# Side-chain swaps in a minibinder against a mycobacterial core-binding domain

The target, from a Mycobacterium core-binding (CB) domain-containing protein: MTVRVQRVDEGYRLGGDWEGLDSANAFLTHLAGRGFSAATVRAYAFDVANLARFLTERDVTLSEVQAPLVFDWIDWQGYAAPVGPSRAQLQPRR

The starting minibinder, 86 residues long: MTLEEALEIIEESKEKVLELAKELKKESEGSERAVEARWLAAILQGKENYRIIRGARGKFSKKEREELRKEIEEAFEEAVKEAEEQ

Predicted complex (target, then binder):
């Protein structure tokens, strides 16, 4: 649940608790080693942290992800405002 | 951006995912972490390709956007299959 982006010497890594953490950090290290700009690596690091939150909420591991879920992830990012039960738990005046 | 240019980007993204997956496998040789890293690469490229469609809204017809979506799904599936067969 709590994945954070951390700046390191020449790149970024993720800290926290997540089953895919080591794999994500291997990926980010490779990007930095291939000469991607720090800004690009940072953007990917934030994307992976966001993905980790999404997958954790869905109880899905990295190896279980399929293309339809990726589309769901993109839609979830764009429409993160709750529509389901948390909105129903609000007590509107009527 | 033209439809043909968008389709070329999708193909290039798939090729990049395959190349990166091979490099990741060498570092984690035979581990589940290598599989997960290759899946992560495919997921991120799929996301970037899907953003092309969303960023091009109004530039492509509905029919063209459906064609791009189908190609993105196929490229993602091919990239994942090739990464898993390493």
């Amino acid at each position: 649940m709590t994945v954070r982006v951390q700046r390191v010497d020449e790149g970024y890594r993720l800290g926290g608790d997540w089953e895919g953490l080591d794999s994500a950090n291997a990926f980010l290290t490779h990007l930095a080693g291939r000469g991607f700009s720090a800004a690009t690596v940072r953007a990917y690091a934030f994307d992976v942290a966001n993905l980790a939150r999404f997958l954790t909420e869905r109880d899905v591991t990295l190896s279980e992800v399929q293309a339809p879920l990726v589309f769901d992830w993109i839609d979830w990012q764009g429409y993160a405002a709750p529509v389901g039960p948390s909105r129903a738990q609000l007590q509107p005046r009527r | 951006m033209t439809l043909e240019e968008a389709l070329e980007i999708i193909e290039e993204s798939k090729e990049k995912v395959l190349e990166l997956a091979k490099e990741l496998k060498k570092e984690s040789e035979g581990s589940e972490r290598a599989v997960e890293a290759r899946w992560l690469a495919a997921i991120l490229q799929g996301k970037e390709n899907y953003r092309i469609i969303r960023g091009a809204r109004g530039k492509f017809s509905k029919k063209e956007r459906e064609e791009l979506r189908k190609e993105i799904e196929e490229a993602f599936e091919e990239a994942v299959k090739e990464a898993e067969e390493q």

The site is mostly helical. The binder's second helix lies across a hydrophobic patch that includes target Phe27, Tyr44, Val48, Val70 and Trp73. Its first helix meets target His30 and Arg34, and its third covers target Phe71. All structures and changes in binding here come from computation, not experiment.

## A37L/Y50M

With A37L/Y50M, predicted affinity falls, and the mutant has no reliable pose. Binder Ala37 only grazes target Ser23, while binder Tyr50 rests on target Phe71 and Ile74 and hydrogen-bonds to Asp75. Methionine lacks both ring and hydroxyl, though either swap could be responsible.

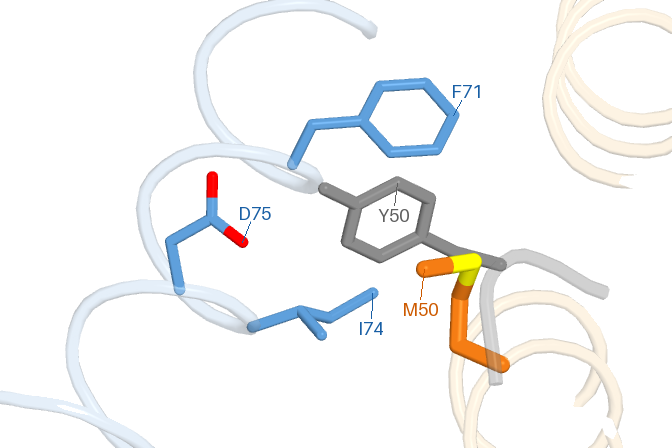
Y50M beside target Phe71, Ile74 and Asp75, with the old side chain gray, the new one orange and target residues blue. The close-ups each come from a single predicted structure, whose polar contacts are dashed; the text goes by what most predictions agree on, which may be fewer bonds.

## L44M/K47Y

Predicted affinity also falls for L44M/K47Y, and its placement is uncertain. Binder Leu44 touches target Phe27 and Tyr44. Binder Lys47 lies along target Trp73 and Ile74 and forms a salt bridge with Asp47. Tyrosine cannot supply that charge, a plausible cost.

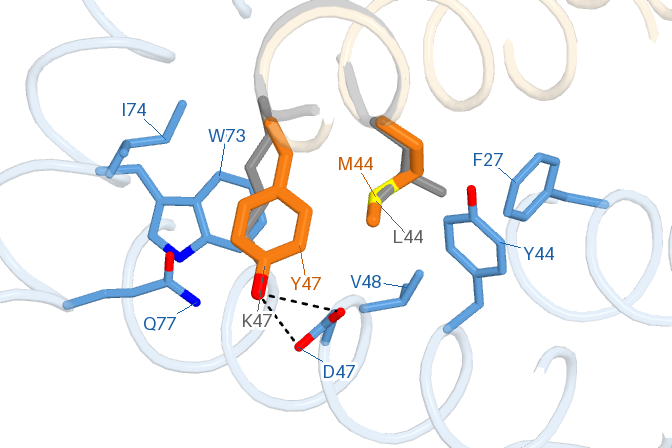
K47Y and L44M with target Phe27, Tyr44, Asp47 and Trp73.

## E27I/E73Q

E27I/E73Q lowers predicted affinity and leaves the pose in doubt. Binder Glu27 hydrogen-bonds to target His30, which isoleucine's side chain cannot do. Glutamine at 73, beside target Phe71, keeps the shape but drops the charge.

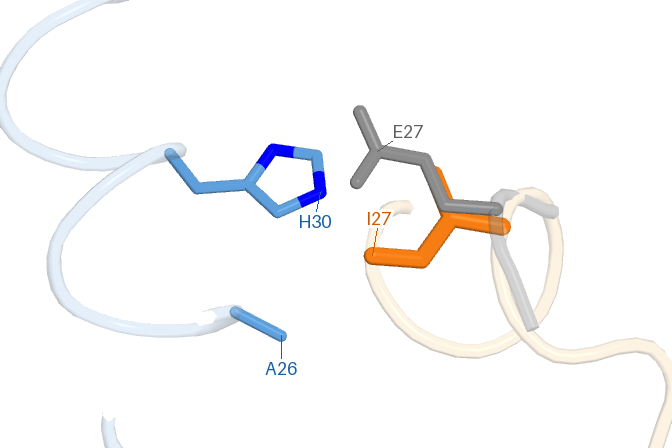
E27I near target Ala26 and His30, overlaid on the earlier design's pose.

## L24F/W39Y

L24F/W39Y leaves predicted affinity about level, so the start remains the running best. Binder Phe24 adds target Phe27 to leucine's contact with His30, while the smaller ring at 39 keeps target Ser63 but loses Val65. Elsewhere, binder Arg54 gains a salt bridge to target Asp75. Gains and losses may cancel.

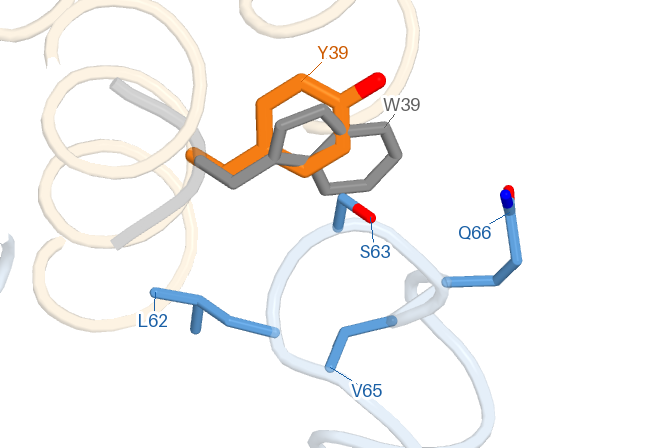
W39Y alongside target Leu62, Ser63, Val65 and Gln66.

## I43K/G46F

Predicted affinity falls sharply with I43K/G46F, and no dependable complex emerges. Binder Ile43 nestles among target Leu51, Val65, Val70 and Trp73, where a lysine charge would probably be costly to bury. Binder Gly46 just brushes target Val70, and a whole ring may not fit there.

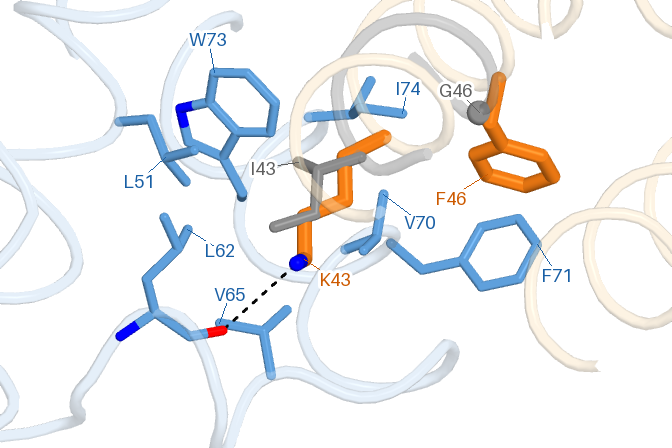
I43K and G46F among target Leu51, Val65, Val70, Phe71 and Trp73.

## E23K/A41E

For E23K/A41E, predicted affinity falls and the binding mode is unresolved. The first swap replaces the salt-bridge partner of target Arg34 with a like charge. The second puts an acid where binder Ala41 meets target Phe27. Both look chemically unfavorable.

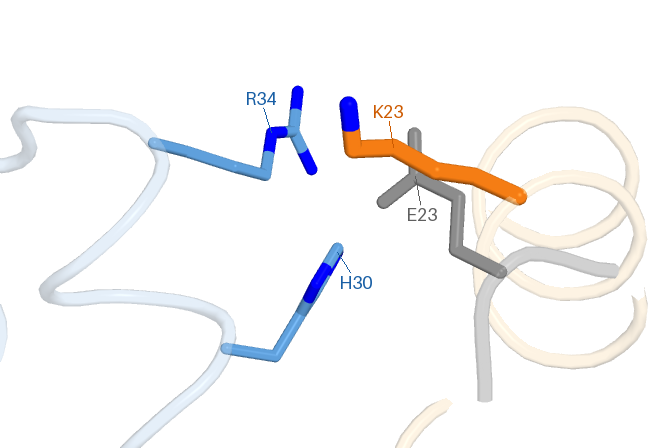
E23K next to target His30 and Arg34.

## E36L/Y50P

E36L/Y50P brings a steep fall in predicted affinity, with no trustworthy pose. Leucine removes binder Glu36's charge from near target Glu19, but also its hydrogen bond to target Ser23. Proline sacrifices the ring at 50 and probably disrupts the binder's central helix.

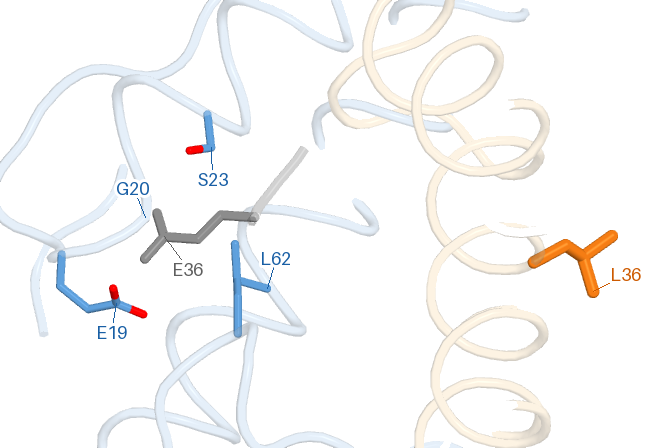
E36L with target Glu19, Ser23 and Leu62, overlaid on the earlier design's pose.

## R33T/W39I

Predicted affinity rises with R33T/W39I, which becomes the running best. Binder Thr33 sits against target Asp22 and Ser23, giving up arginine's salt bridge to the former and backbone hydrogen bond to the latter. Binder Ile39 keeps target Ser63 and releases Val65, which binder Phe76 now reaches. Smaller side chains may let the helices settle better, but neither swap can be credited alone.

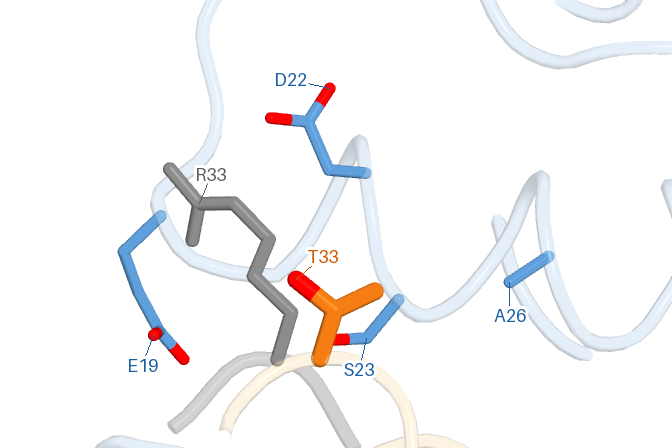
R33T near target Glu19, Asp22, Ser23 and Ala26.

## T33L/L44I

Against that new baseline, T33L/L44I makes predicted affinity fall. Binder Leu33 keeps threonine's partners. Binder Ile44, however, retains only target Tyr44, losing Phe27, Asp47, Val48 and Trp73. Branching near the backbone seems to leave this pocket underfilled.

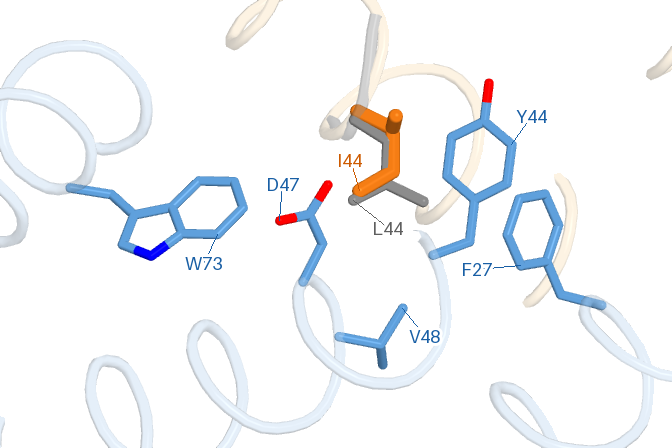
L44I with target Phe27, Tyr44, Asp47, Val48 and Trp73.

## I43W/E73F

I43W/E73F sends predicted affinity far down, and the mutant cannot be placed with confidence. Tryptophan is hydrophobic but may be too large for the pocket around binder Ile43. Phenylalanine also adds bulk where binder Glu73 meets target Ala67 and Phe71.

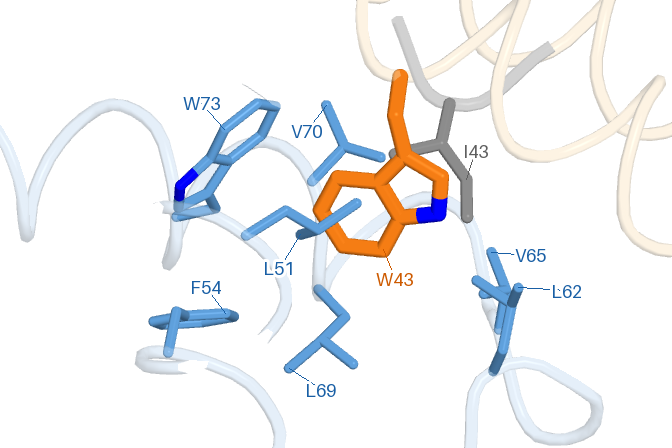
I43W among target Leu51, Val65, Val70 and Trp73.

## R54T/R69L

Predicted affinity hardly moves with R54T/R69L, and the pair is not kept. Binder Thr54 loses arginine's hydrogen bond to the backbone of target Ile74, while binder Leu69 preserves the contact with target Phe71. Neither arginine appears essential.

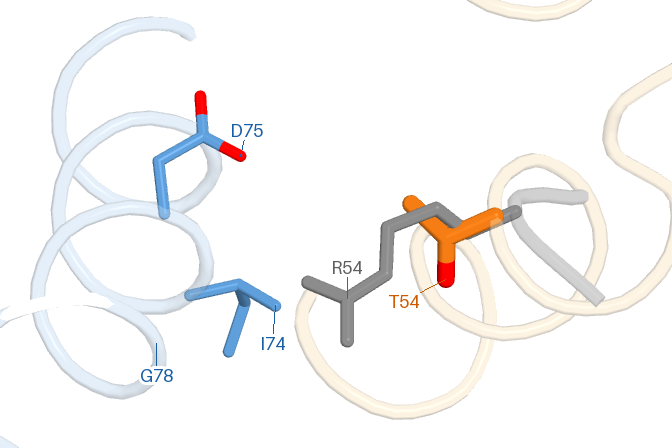
R54T near target Ile74, Asp75 and Gly78.

## Y50R/F76L

With Y50R/F76L, predicted affinity falls heavily. Binder Arg50 still touches target Phe71 and Ile74, and trades a hydrogen bond to Asp75 for a salt bridge. Binder Leu76 holds target Ala67 and Val70 but loses Val65 and Gln66, and contacts with His30 and Asp22 thin out too. A new charge pair apparently cannot make up for two lost rings.

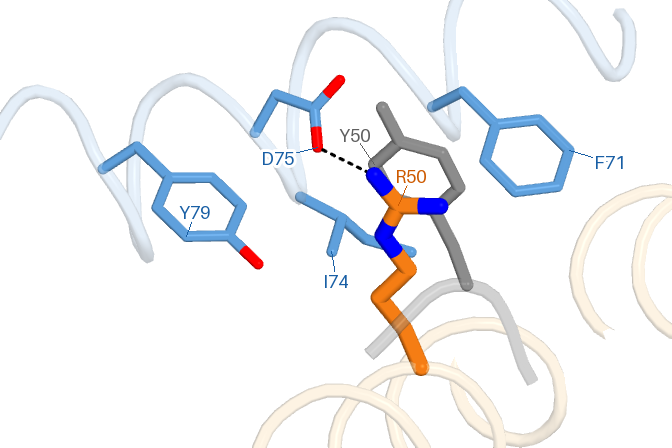
Y50R beside target Phe71, Ile74, Asp75 and Tyr79.

## T33S/E36D

The conservative pair T33S/E36D lowers predicted affinity. Binder Ser33 keeps threonine's contacts and adds a backbone hydrogen bond to target Ser23. The shorter binder Asp36 touches target Leu62 but loses its own hydrogen bond to Ser23 while staying near Glu19. It may keep the repulsion without the compensation.

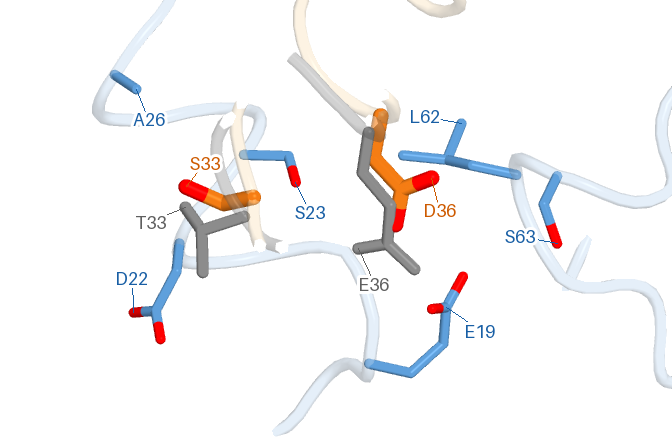
E36D and T33S with target Glu19, Asp22, Ser23 and Leu62.

## L40Y/R54L

A large fall in predicted affinity follows L40Y/R54L. Binder Tyr40 keeps target Ala24 and Val48, reaches Trp18, Ser23, Leu51 and Leu62, and hydrogen-bonds to the Gly20 backbone, but leaves Phe27. Binder Leu54 merely skims target Ile74, and binder Tyr50 loses its bond to target Asp75. Since losing Arg54 was tolerated earlier, I suspect Tyr40 pushes the interface out of register.

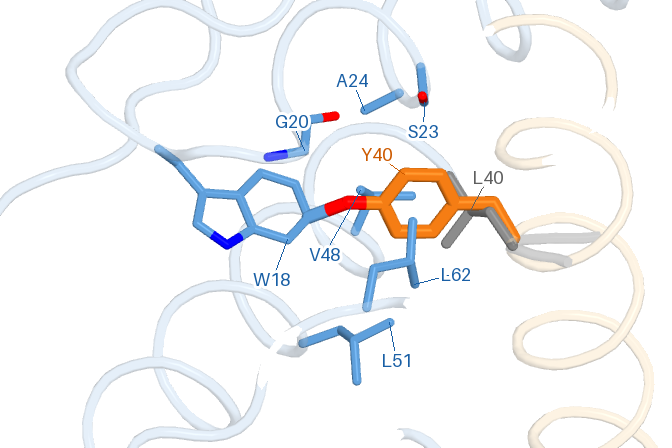
L40Y among target Trp18, Gly20, Ser23, Ala24, Val48, Leu51 and Leu62.

## L20Q/E36S

Predicted affinity falls with L20Q/E36S. Binder Leu20 rests on target His30, whereas glutamine only brushes it. Serine at 36 removes the like charge near target Glu19 but is probably too short to hold the hydrogen bond to Ser23.

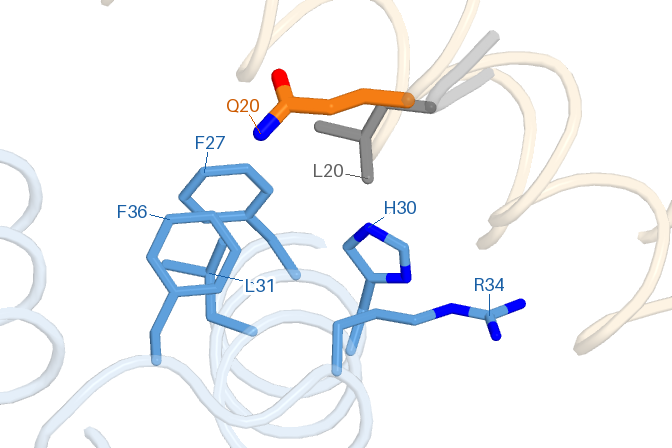
L20Q near target Phe27, His30, Leu31, Arg34 and Phe36.

## G46V/E77K

G46V/E77K raises predicted affinity, and both swaps join the running best. Binder Val46 presses against target Val70 and Phe71, filling space that glycine left empty, although binder Tyr50 loses its hydrogen bond to target Asp75. Position 77 makes no lasting contact before or after. Valine is the likelier contributor, but lysine could help indirectly against this acidic target.

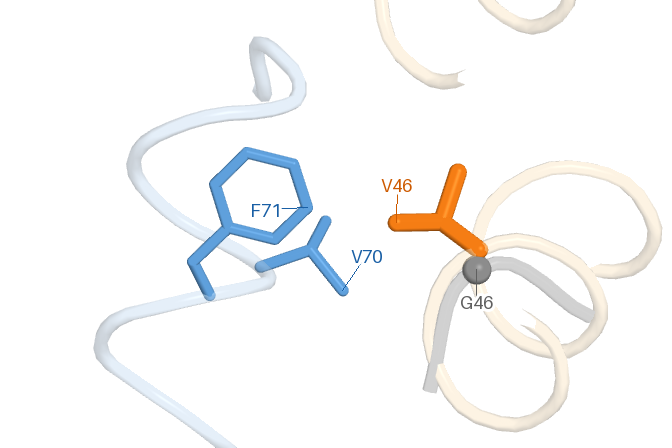
G46V against target Val70 and Phe71.

## A37L/R57M

Predicted affinity falls for A37L/R57M. Binder Leu37 firmly contacts target Ser23, Ala26 and Phe27, which alanine only skims, but binder Thr33 loses its contact with target Asp22 and its backbone bond to Ser23. Binder loop position 57 has no stable target partner either way. The extra bulk at 37 may displace its neighbors.

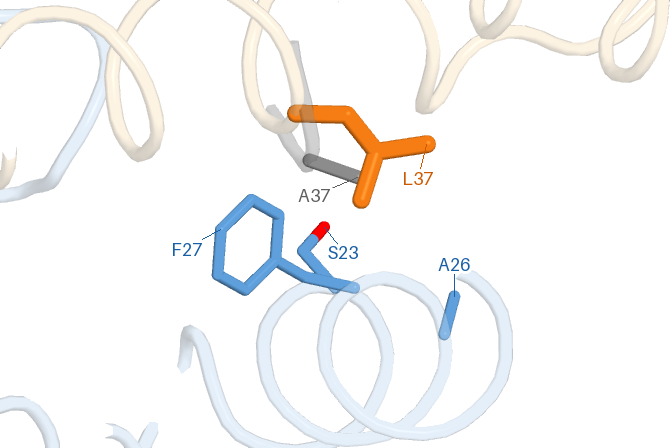
A37L beside target Ser23, Ala26 and Phe27.

## L24I/L44F

With L24I/L44F, predicted affinity rises, giving a new running best. Binder Ile24 keeps leucine's contact with target His30. Binder Phe44 retains target Phe27, Tyr44, Val48 and Trp73 and adds Asp47, and binder Tyr50 regains its bond to target Asp75. A ring plausibly fills this aromatic pocket better than leucine, methionine or isoleucine, though the swap is not tested alone.

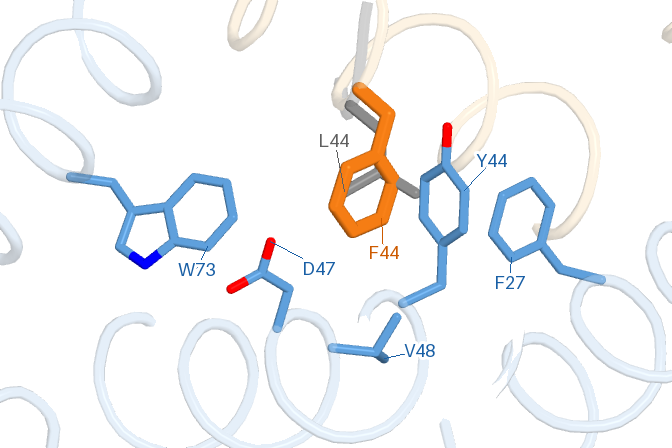
L44F among target Phe27, Tyr44, Asp47, Val48 and Trp73.

## The overall best

The best design carries L24I/R33T/W39I/L44F/G46V/E77K. Its predicted affinity is far above the start's, and its interface is modelled with confidence.

Final sequence: MTLEEALEIIEESKEKVLELAKEIKKESEGSETAVEARILAAIFQVKENYRIIRGARGKFSKKEREELRKEIEEAFKEAVKEAEEQ

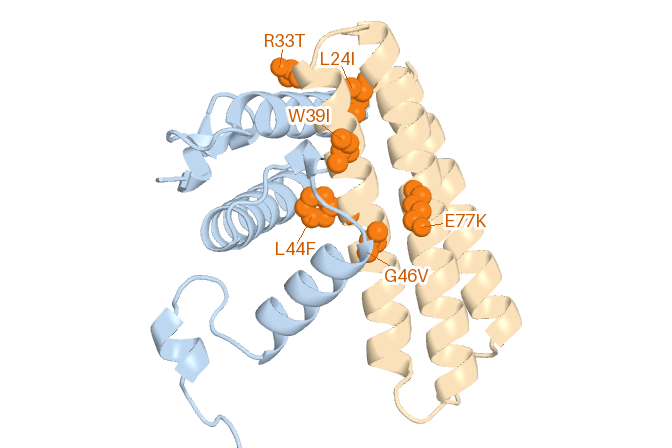
The final complex, with the target pale blue, the binder pale orange and side chains that differ from the start as orange spheres.

## What this target wants

The swaps all come in pairs, so single-position preferences are inferences. The predictions favor a closely fitted hydrophobic face on the binder's second helix: leucine at 40 against target Phe27, isoleucine at 43 between Leu51 and Val70, phenylalanine at 44 beside Tyr44 and Trp73, and valine at 46 on Val70 and Phe71. Alanine suits binder positions 37 and 41.

Around that core, they favor keeping binder Tyr50 over target Phe71 and Ile74, and binder Phe76 near target Val65. Binder Lys47 pairs with target Asp47, binder Glu36 bonds to target Ser23, and binder Leu20 and Glu27 hold target His30. Compact threonine and isoleucine do well together at binder positions 33 and 39.

They disfavor charges at binder positions 41 and 43, oversized side chains at 37, 40 and 43, early branching at 44, shorter side chains at 36, and proline within the central helix. Extra contacts or a new salt bridge do not by themselves raise predicted affinity when packing nearby is lost.